Charged side chains give up favorable contacts with water when they are buried, so a binder must offer them suitable partners. The site considered here, on an HTH arsR-type domain-containing protein from Gammaproteobacteria, poses this problem with both signs: acidic and basic residues share a helix, followed by a tail bearing an aromatic ring. All structures and effects on binding come from computation rather than measurement.

Target sequence: MDSIESAKVLKELGHPERLRVFQELSDVGLEGITVGELRDRLKLNGSTLSNYLSNLVAVNLVVQVREGKSIRCTANYDTFDAAFDYIRRNCGKCPATY

Starting antibody Fv: VH: EVQLVESGGGLVKPGGSLKLSCAASGFTFSDYYMSWVRQTPEKRLEWVAMIRRYNGLAYYPDSVKGRFTISRDNAKNTLYLQMSSLRSEDTAMYYCARTTPDFYFDYWGQGTLVTVSS VL: DIQMTQSPASQSASLGESVTITCLASQTINGYLAWYQQKPGKSPQLLIYAASNLADGVPSRFSGSGSGTKFSFKISSLQAEDFVSYYCQQSLSDVLTFGGGTKLEIK

Backbone model:
Amino acid sequence: MDSIESAKVLKELGHPERLRVFQELSDVGLEGITVGELRDRLKLNGSTLSNYLSNLVAVNLVVQVREGKSIRCTANYDTFDAAFDYIRRNCGKCPATY
Amino acid sequence: EVQLVESGGGLVKPGGSLKLSCAASGFTFSDYYMSWVRQTPEKRLEWVAMIRRYNGLAYYPDSVKGRFTISRDNAKNTLYLQMSSLRSEDTAMYYCARTTPDFYFDYWGQGTLVTVSS
Amino acid sequence: DIQMTQSPASQSASLGESVTITCLASQTINGYLAWYQQKPGKSPQLLIYAASNLADGVPSRFSGSGSGTKFSFKISSLQAEDFVSYYCQQSLSDVLTFGGGTKLEIK
């Protein structure tokens, strides 16, 4: 992941409601949750949630798979890890881990 | 005790395909990144693939990109390397390597030999 | 890609001497450098990570130093088992690269 990709990921997470959407998806785990169920849990209207999910999908933080008339959303943990790894590695005073 | 055991190497003709496997034990496999590293007959070490822990996000050098695919099955504690369009310069000992978050290779298998020759 | 230039390619030395091996990176790598030892017929083993940290079980006669683009690996008081091959590796980028290696031979 390069600096441009990492900055785009961080920009989308830097919004409180999009961060809350991502946190809910990450807590669900690799099985994911449908858009309808996610909307109900977060108490968001459909157009607002759709906009947030579109932004998260665009930076590959969320993956959507169609299941008939439903859409299942999963968090992409590897994208999250890659963005924060980039920042840590390119911090000249940040200690390396193991 | 950490163990990594590679298999699937052999003799293959140019343009052919092979799939390598690495059985992991002695650690929580899903906590680590995993890599394939090869050593050429000239003894040069070349990293050829790395995969992150969960969603299959993978990295390749240009020399193998589009020809090699790294994958993992966390339920089976197994790492894979699908190689296609093989060339003579792909002849090497292929090592499975456990990869830390800072991309160091802290445990290596014994290797499996791939020979690409007519 | 980050190129790693390792020198020397080979080095002769006597038991009890000290040797230094150098790796130069084509750009700053922020201390993300490892050193590996490889005995004949065996896989590589990690000796040093993050430029200067000894991996578990590695004798204190091995040390690493450096920052930016220039990194050094030193063996003090060479023992017979140390006359094998050594490699550096950078891990700053998603494209990982090794130095060309150094074969250490007994004089």

Numbering is sequential along each chain. Antibody residues are marked heavy or light; the rest belong to the target. Each step mutates the parent sequence, the best design so far, and is compared with it.

## Step 1: Both CDR3 loops

The mutations are heavy T100S and F103E with light S91D and D94E. The original residues contact Y98, R89, R89 and M1, respectively. Predicted binding is greatly reduced, and no reliable complex emerges. Adding acids near an arginine is apparently not enough.

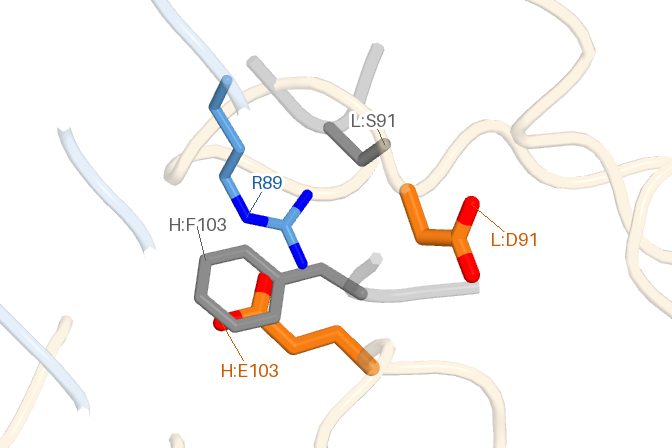
Heavy F103E and light S91D near R89, with old side chains gray, new ones orange and target residues blue. The close-ups each come from a single predicted structure, whose polar contacts are dashed; only those that persist from model to model count as bonds in the text.

## Step 2: Along the charged helix

Heavy Y33M and R53Q replace a hydrogen bond donor to D85 and a salt bridge partner of D81. Light Y32D and L92I alter residues resting against R89. The variant is predicted to bind far worse, with no dependable structure. Losing partners for both acids may contribute.

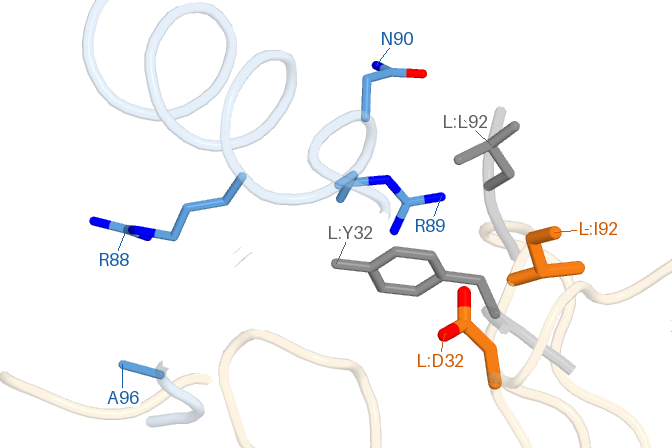
Light Y32D and L92I with R88, R89, N90 and A96.

## Step 3: A longer amide

Heavy N55Q lengthens a residue that packs against N76 and D78 and hydrogen-bonds to the backbone of Y77 and D78. The mutation is predicted to be helpful. Glutamine keeps these contacts and also bonds to the A75 backbone, probably because its extra methylene extends the amide's reach. It joins the parent sequence.

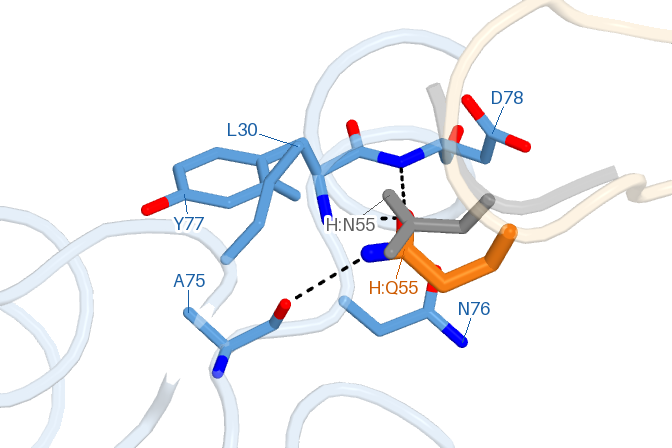
Heavy N55Q with L30 and A75 through D78.

## Step 4: Arginine to leucine

Heavy R52L replaces an arginine that lies against D78 and A82, pairs with D85 and sits near the like-charged R89. Predicted binding is essentially unchanged. Leucine preserves the packing, and heavy Y33 gains a hydrogen bond to D85. Relief of repulsion may offset the lost salt bridge. The parent sequence is retained.

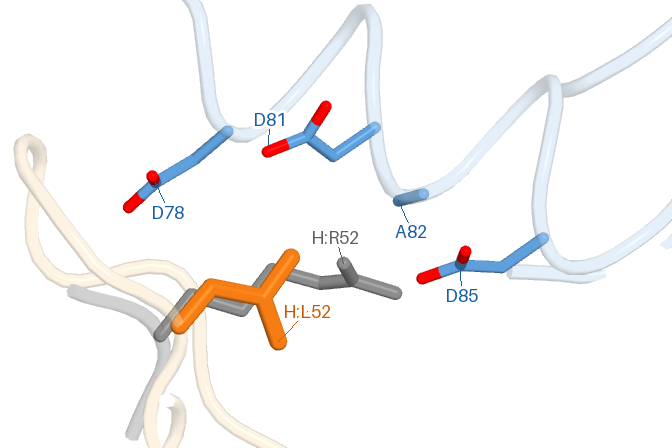
Heavy R52L with D78, D81, A82 and D85.

## Step 5: Around R89

Heavy R52L returns, with heavy P101H and light G31N and L92F. Heavy P101 bonds to R89 through its backbone, light G31 grazes A96, and light L92 leans on R89. This combination is predicted to bind better and becomes the parent sequence.

The backbone of heavy H101 now also bonds to R88, light F92 adds a backbone bond to R89, and light N31 remains peripheral. Aromatic rings suit arginine's flat cationic group, which may help, but no single mutation can be credited.

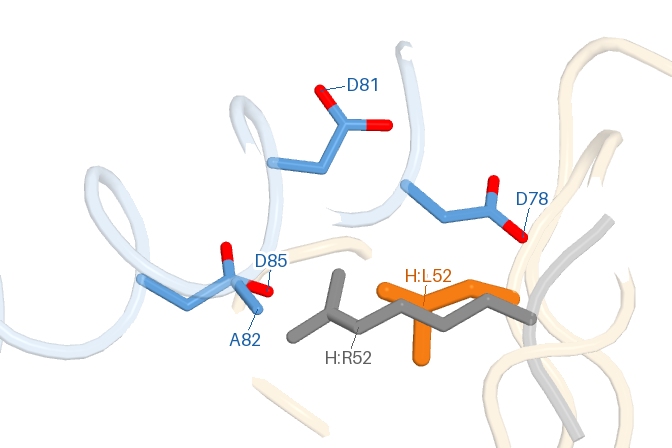
Heavy R52L, part of the combination, beside D78, D81, A82 and D85.

## Step 6: Heavy CDR2 and CDR3

Heavy G56L, Y59F, D102E and Y104E come together. Heavy G56 bonds to D78, heavy Y59 to the M1 backbone, and heavy Y104 packs against Y98. Heavy D102 pairs with R88 and R89 and contacts T97 and Y98. The set is predicted to be very harmful and yields no trustworthy complex. Lost polar and aromatic contacts, or crowding where glycine was, could be responsible.

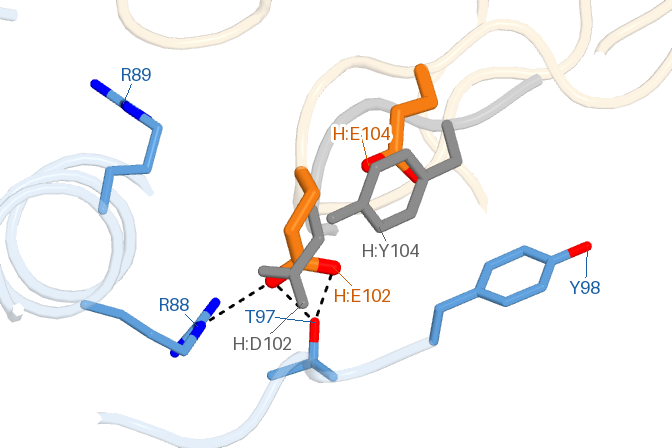
Heavy D102E and Y104E with R88, R89, T97 and Y98.

## Step 7: The target's amino terminus

Heavy Y59N shortens the side chain that hydrogen-bonds to the M1 backbone. Predicted binding is reduced. Asparagine makes no lasting target contact, presumably because it cannot span the gap.

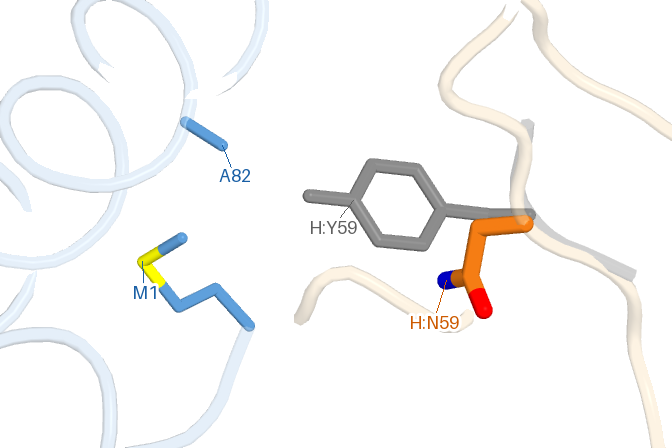
Heavy Y59N with M1 and A82.

## Step 8: Rings in both chains

Heavy L52H and Y104R change residues packed against D78 and A82, and against Y98, respectively. Light N31P and Y32F change residues that brush A96 and rest on R89. The variant is predicted to bind much worse. Heavy H52 and light F32 still pack, but heavy R104 and light P31 disengage, and neighboring heavy CDR2 contacts with D78 disappear. These losses probably outweigh the added packing on D81 and N90.

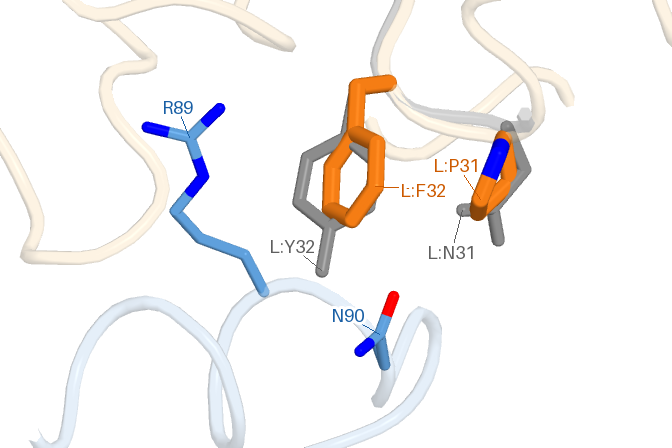
Light Y32F and N31P near R89 and N90, with the old binder laid onto the new pose.

## Step 9: Beside Y98

Heavy D106V replaces an aspartate that hydrogen-bonds to Y98 and packs against it. The mutation is predicted to be harmless, though no improvement, and is not kept. Valine scarcely reaches Y98, and other contacts with that ring fade, but heavy H101 engages D81 and D85, perhaps compensating.

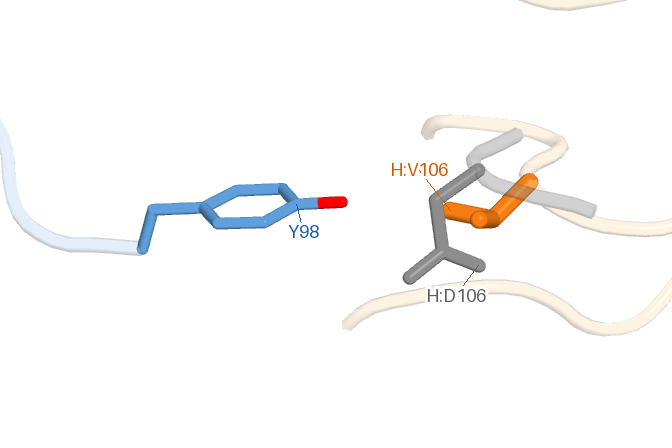
Heavy D106V with Y98.

## Step 10: Changing side-chain shapes

Heavy L57I, F103I and D106Y accompany light Y49G. Heavy L57 covers D78 and A82, heavy F103 covers D85 and R89, and heavy D106 and light Y49 both contact Y98. Predicted binding is sharply reduced. Heavy I57 loses A82, heavy I103 and light G49 make only glancing contact, and heavy Y106 packs without the hydrogen bond. Thinner packing across the site is a plausible cause.

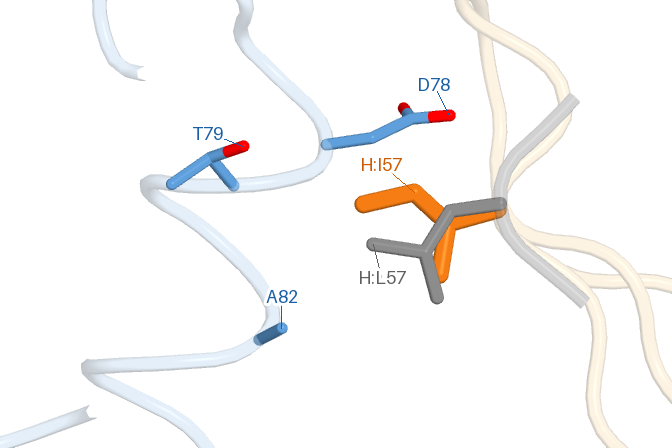
Heavy L57I with D78, T79 and A82.

## Step 11: Aromatics and a serine

The mutations are heavy Y54L, Y59N and F103L with light S91N. Heavy Y54 packs against L30 and Y77, heavy Y59 bonds to M1, and heavy F103 and light S91 contact R89. The set is predicted to be strongly harmful, leaving no credible structure. Heavy Y59N is unfavorable alone, and the other mutations may compound its effect.

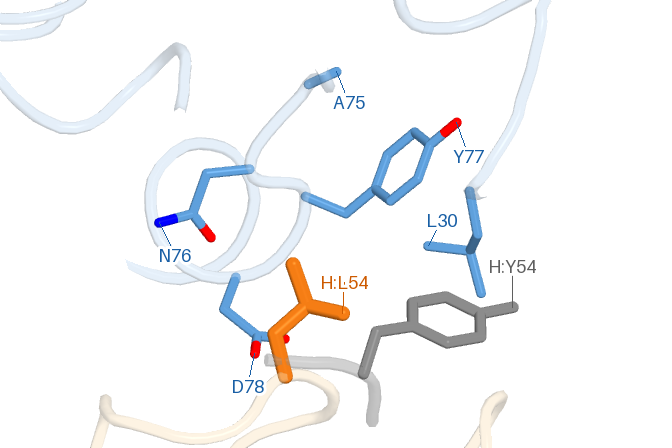
Heavy Y54L with L30 and A75 through D78.

## Step 12: Heavy CDR3 and the light chain

Heavy F103G removes the ring lying against D85 and R89. Light N53M, V95H and L96I alter residues without persistent target contacts. Predicted binding is improved, and all four enter the parent sequence.

Heavy G103 loses contact, but light M53 reaches A96, light F92 packs against N90, and light D94 pairs with R89. Some heavy CDR3 backbone bonds to the arginines disappear. Removing the ring may let the light chain engage R89 differently, although the individual contributions are unresolved.

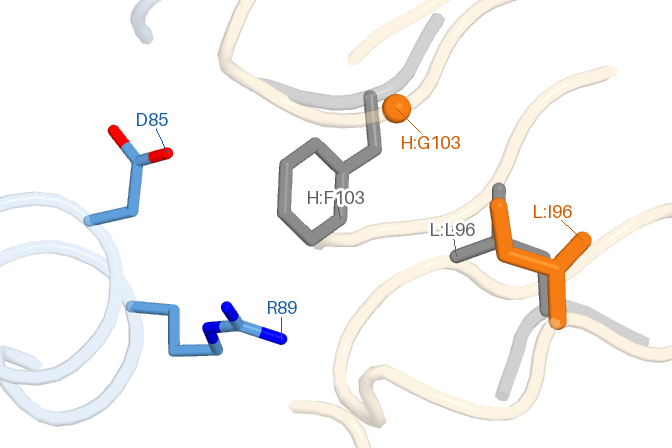
Heavy F103G and light L96I with D85 and R89.

## Step 13: Leucine to glutamate

Heavy L57E changes a residue that packs against D78 and bonds to it through the backbone. The variant is predicted to bind worse. Both contacts persist, so the likely cost is placing a negative charge against an aspartate.

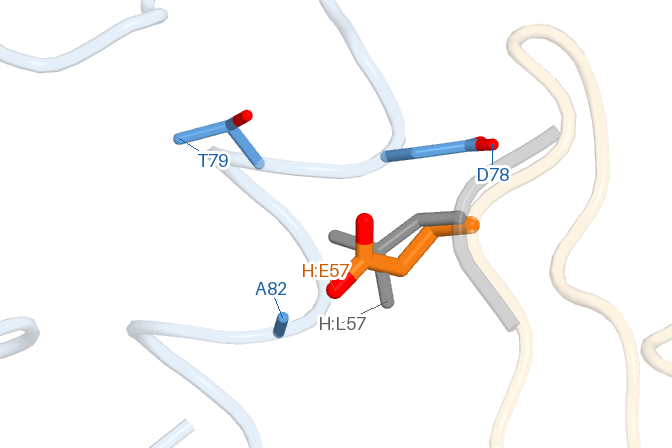
Heavy L57E with D78, T79 and A82.

## Step 14: The arginines and the tail

Heavy T100V and D102Q alter residues that hydrogen-bond to Y98; heavy D102 also pairs with R88 and bonds to T97. Light Y32F and F92Y alter the rings against R89, the former also bonded to the R88 backbone. Predicted binding is greatly reduced. The R88 salt bridge disappears, along with hydrogen bonds to R88 and Y98. A new bond from light Y92 to N90 apparently cannot compensate.

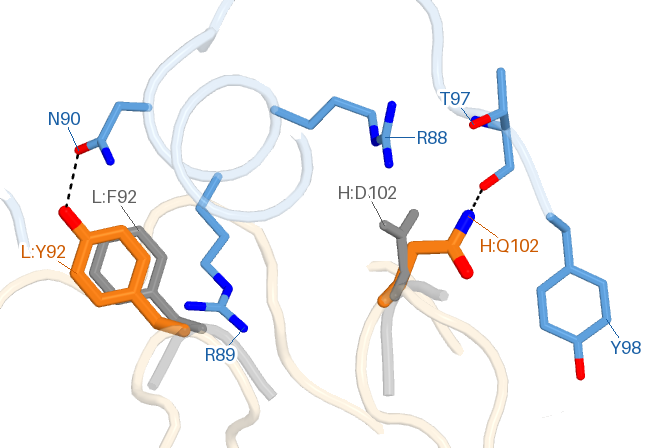
Heavy D102Q and light F92Y with R88, R89, N90, T97 and Y98.

## Step 15: Reversions and larger side chains

Heavy L52R and light F92L restore starting residues, alongside heavy Y59W and T100R. In the parent sequence, these positions contact D78 and A82, R89 and N90, M1, and Y98, respectively. The variant is predicted to bind far worse, with no well-defined complex. Added bulk and positive charge may be to blame.

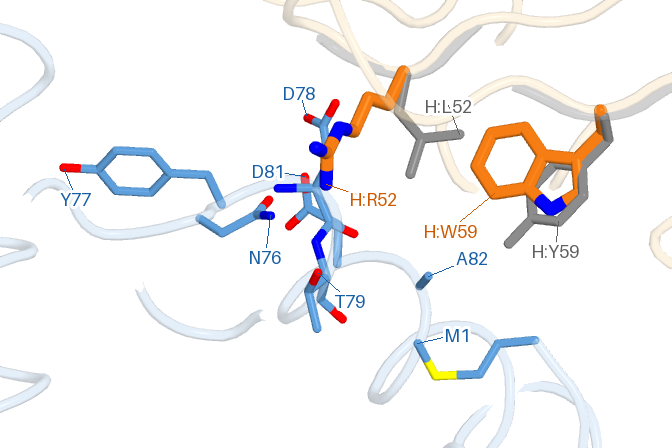
Heavy L52R and Y59W near M1, D78, D81 and A82, with the variant laid onto the earlier design's pose.

## Step 16: Within light CDR3

Light H95P changes a residue with no stable target contact. It is predicted to be harmful. Proline makes no contact either, but neighboring light D94 loses its bonds to M1 and R89, suggesting that the constrained backbone reshapes the loop.

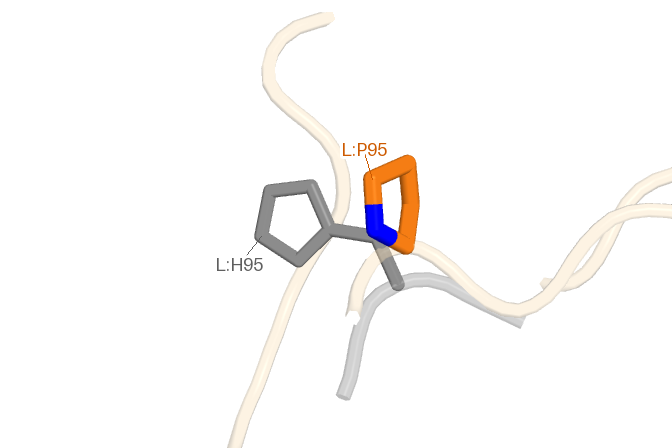
Light H95P, with no target residue close enough to be drawn.

## Step 17: Tyrosines and a serine

Heavy Y33F, Y54H and Y104R replace tyrosines contacting D85, L30 and Y77, and Y98, respectively. Light S93G removes a side chain grazing R89. Predicted binding is severely reduced, and no reliable arrangement emerges. Losing the hydroxyl for D85 and altering the aromatic packing could both matter.

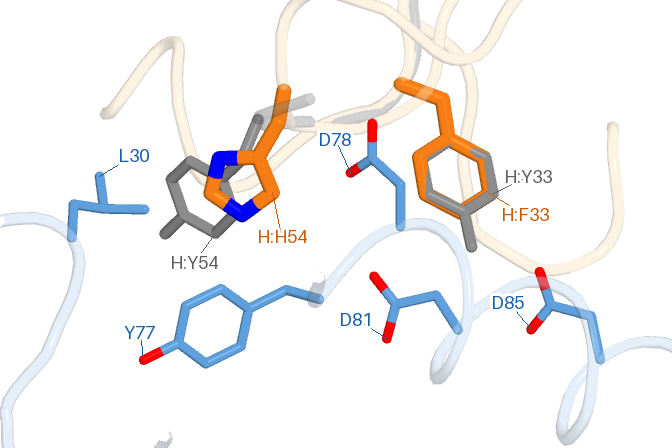
Heavy Y54H and Y33F near L30, Y77, D78, D81 and D85, with the variant laid onto the earlier design's pose.

## Step 18: Leucine to phenylalanine

Heavy L57F enlarges the residue resting against D78. It is predicted to be very harmful. The ring keeps D78 and adds M1 and A82, while packing on T97 and N90 is lost elsewhere. The contacts do not clearly explain so large a penalty; with the glutamate result, it suggests a preference for an uncharged side chain of moderate size.

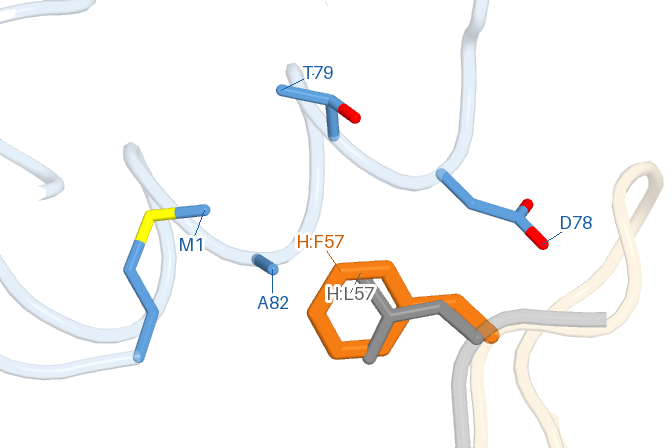
Heavy L57F with M1, D78, T79 and A82.

## What the target asks of a binder

The best design comes from step 12 and is predicted to bind far better than the start. It carries heavy R52L, N55Q, P101H and F103G, and light G31N, N53M, L92F, V95H and L96I.

Final sequence: VH: EVQLVESGGGLVKPGGSLKLSCAASGFTFSDYYMSWVRQTPEKRLEWVAMILRYQGLAYYPDSVKGRFTISRDNAKNTLYLQMSSLRSEDTAMYYCARTTHDGYFDYWGQGTLVTVSS VL: DIQMTQSPASQSASLGESVTITCLASQTINNYLAWYQQKPGKSPQLLIYAASMLADGVPSRFSGSGSGTKFSFKISSLQAEDFVSYYCQQSFSDHITFGGGTKLEIK

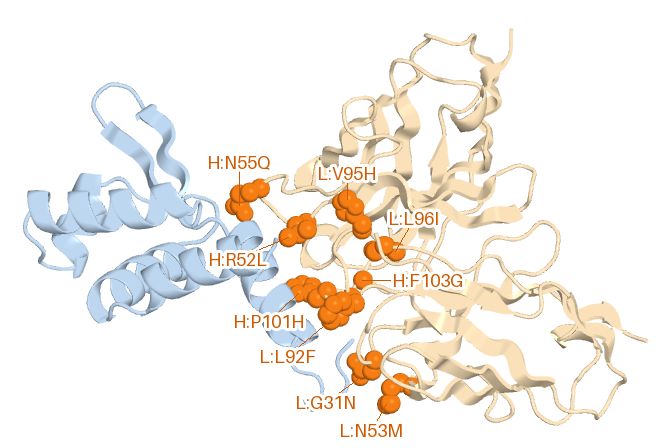
The final complex, with the target pale blue, the binder pale orange and side chains differing from the start as orange spheres.

The predictions favor a heavy CDR2 whose backbone holds D78, with glutamine at heavy 55 reaching the A75 to D78 backbone, leucine at heavy 57, and tyrosine at heavy 59 reaching M1. Single mutations support these three choices.

Evidence for the rest is less direct. In the modelled interface, heavy R53 and Y33 satisfy D81 and D85, while heavy D102 and light D94 supply acids for R88 and R89. Aromatic rings pack at heavy 54 against L30 and Y77, at light 32 and 92 against R89, and at heavy 104 and light 49 against Y98. Heavy 52 and 106 need not be charged.

The predictions disfavor an acid or a large ring at heavy 57, a short side chain at heavy 59, proline at light 95, and replacing several of the polar and aromatic partners at once.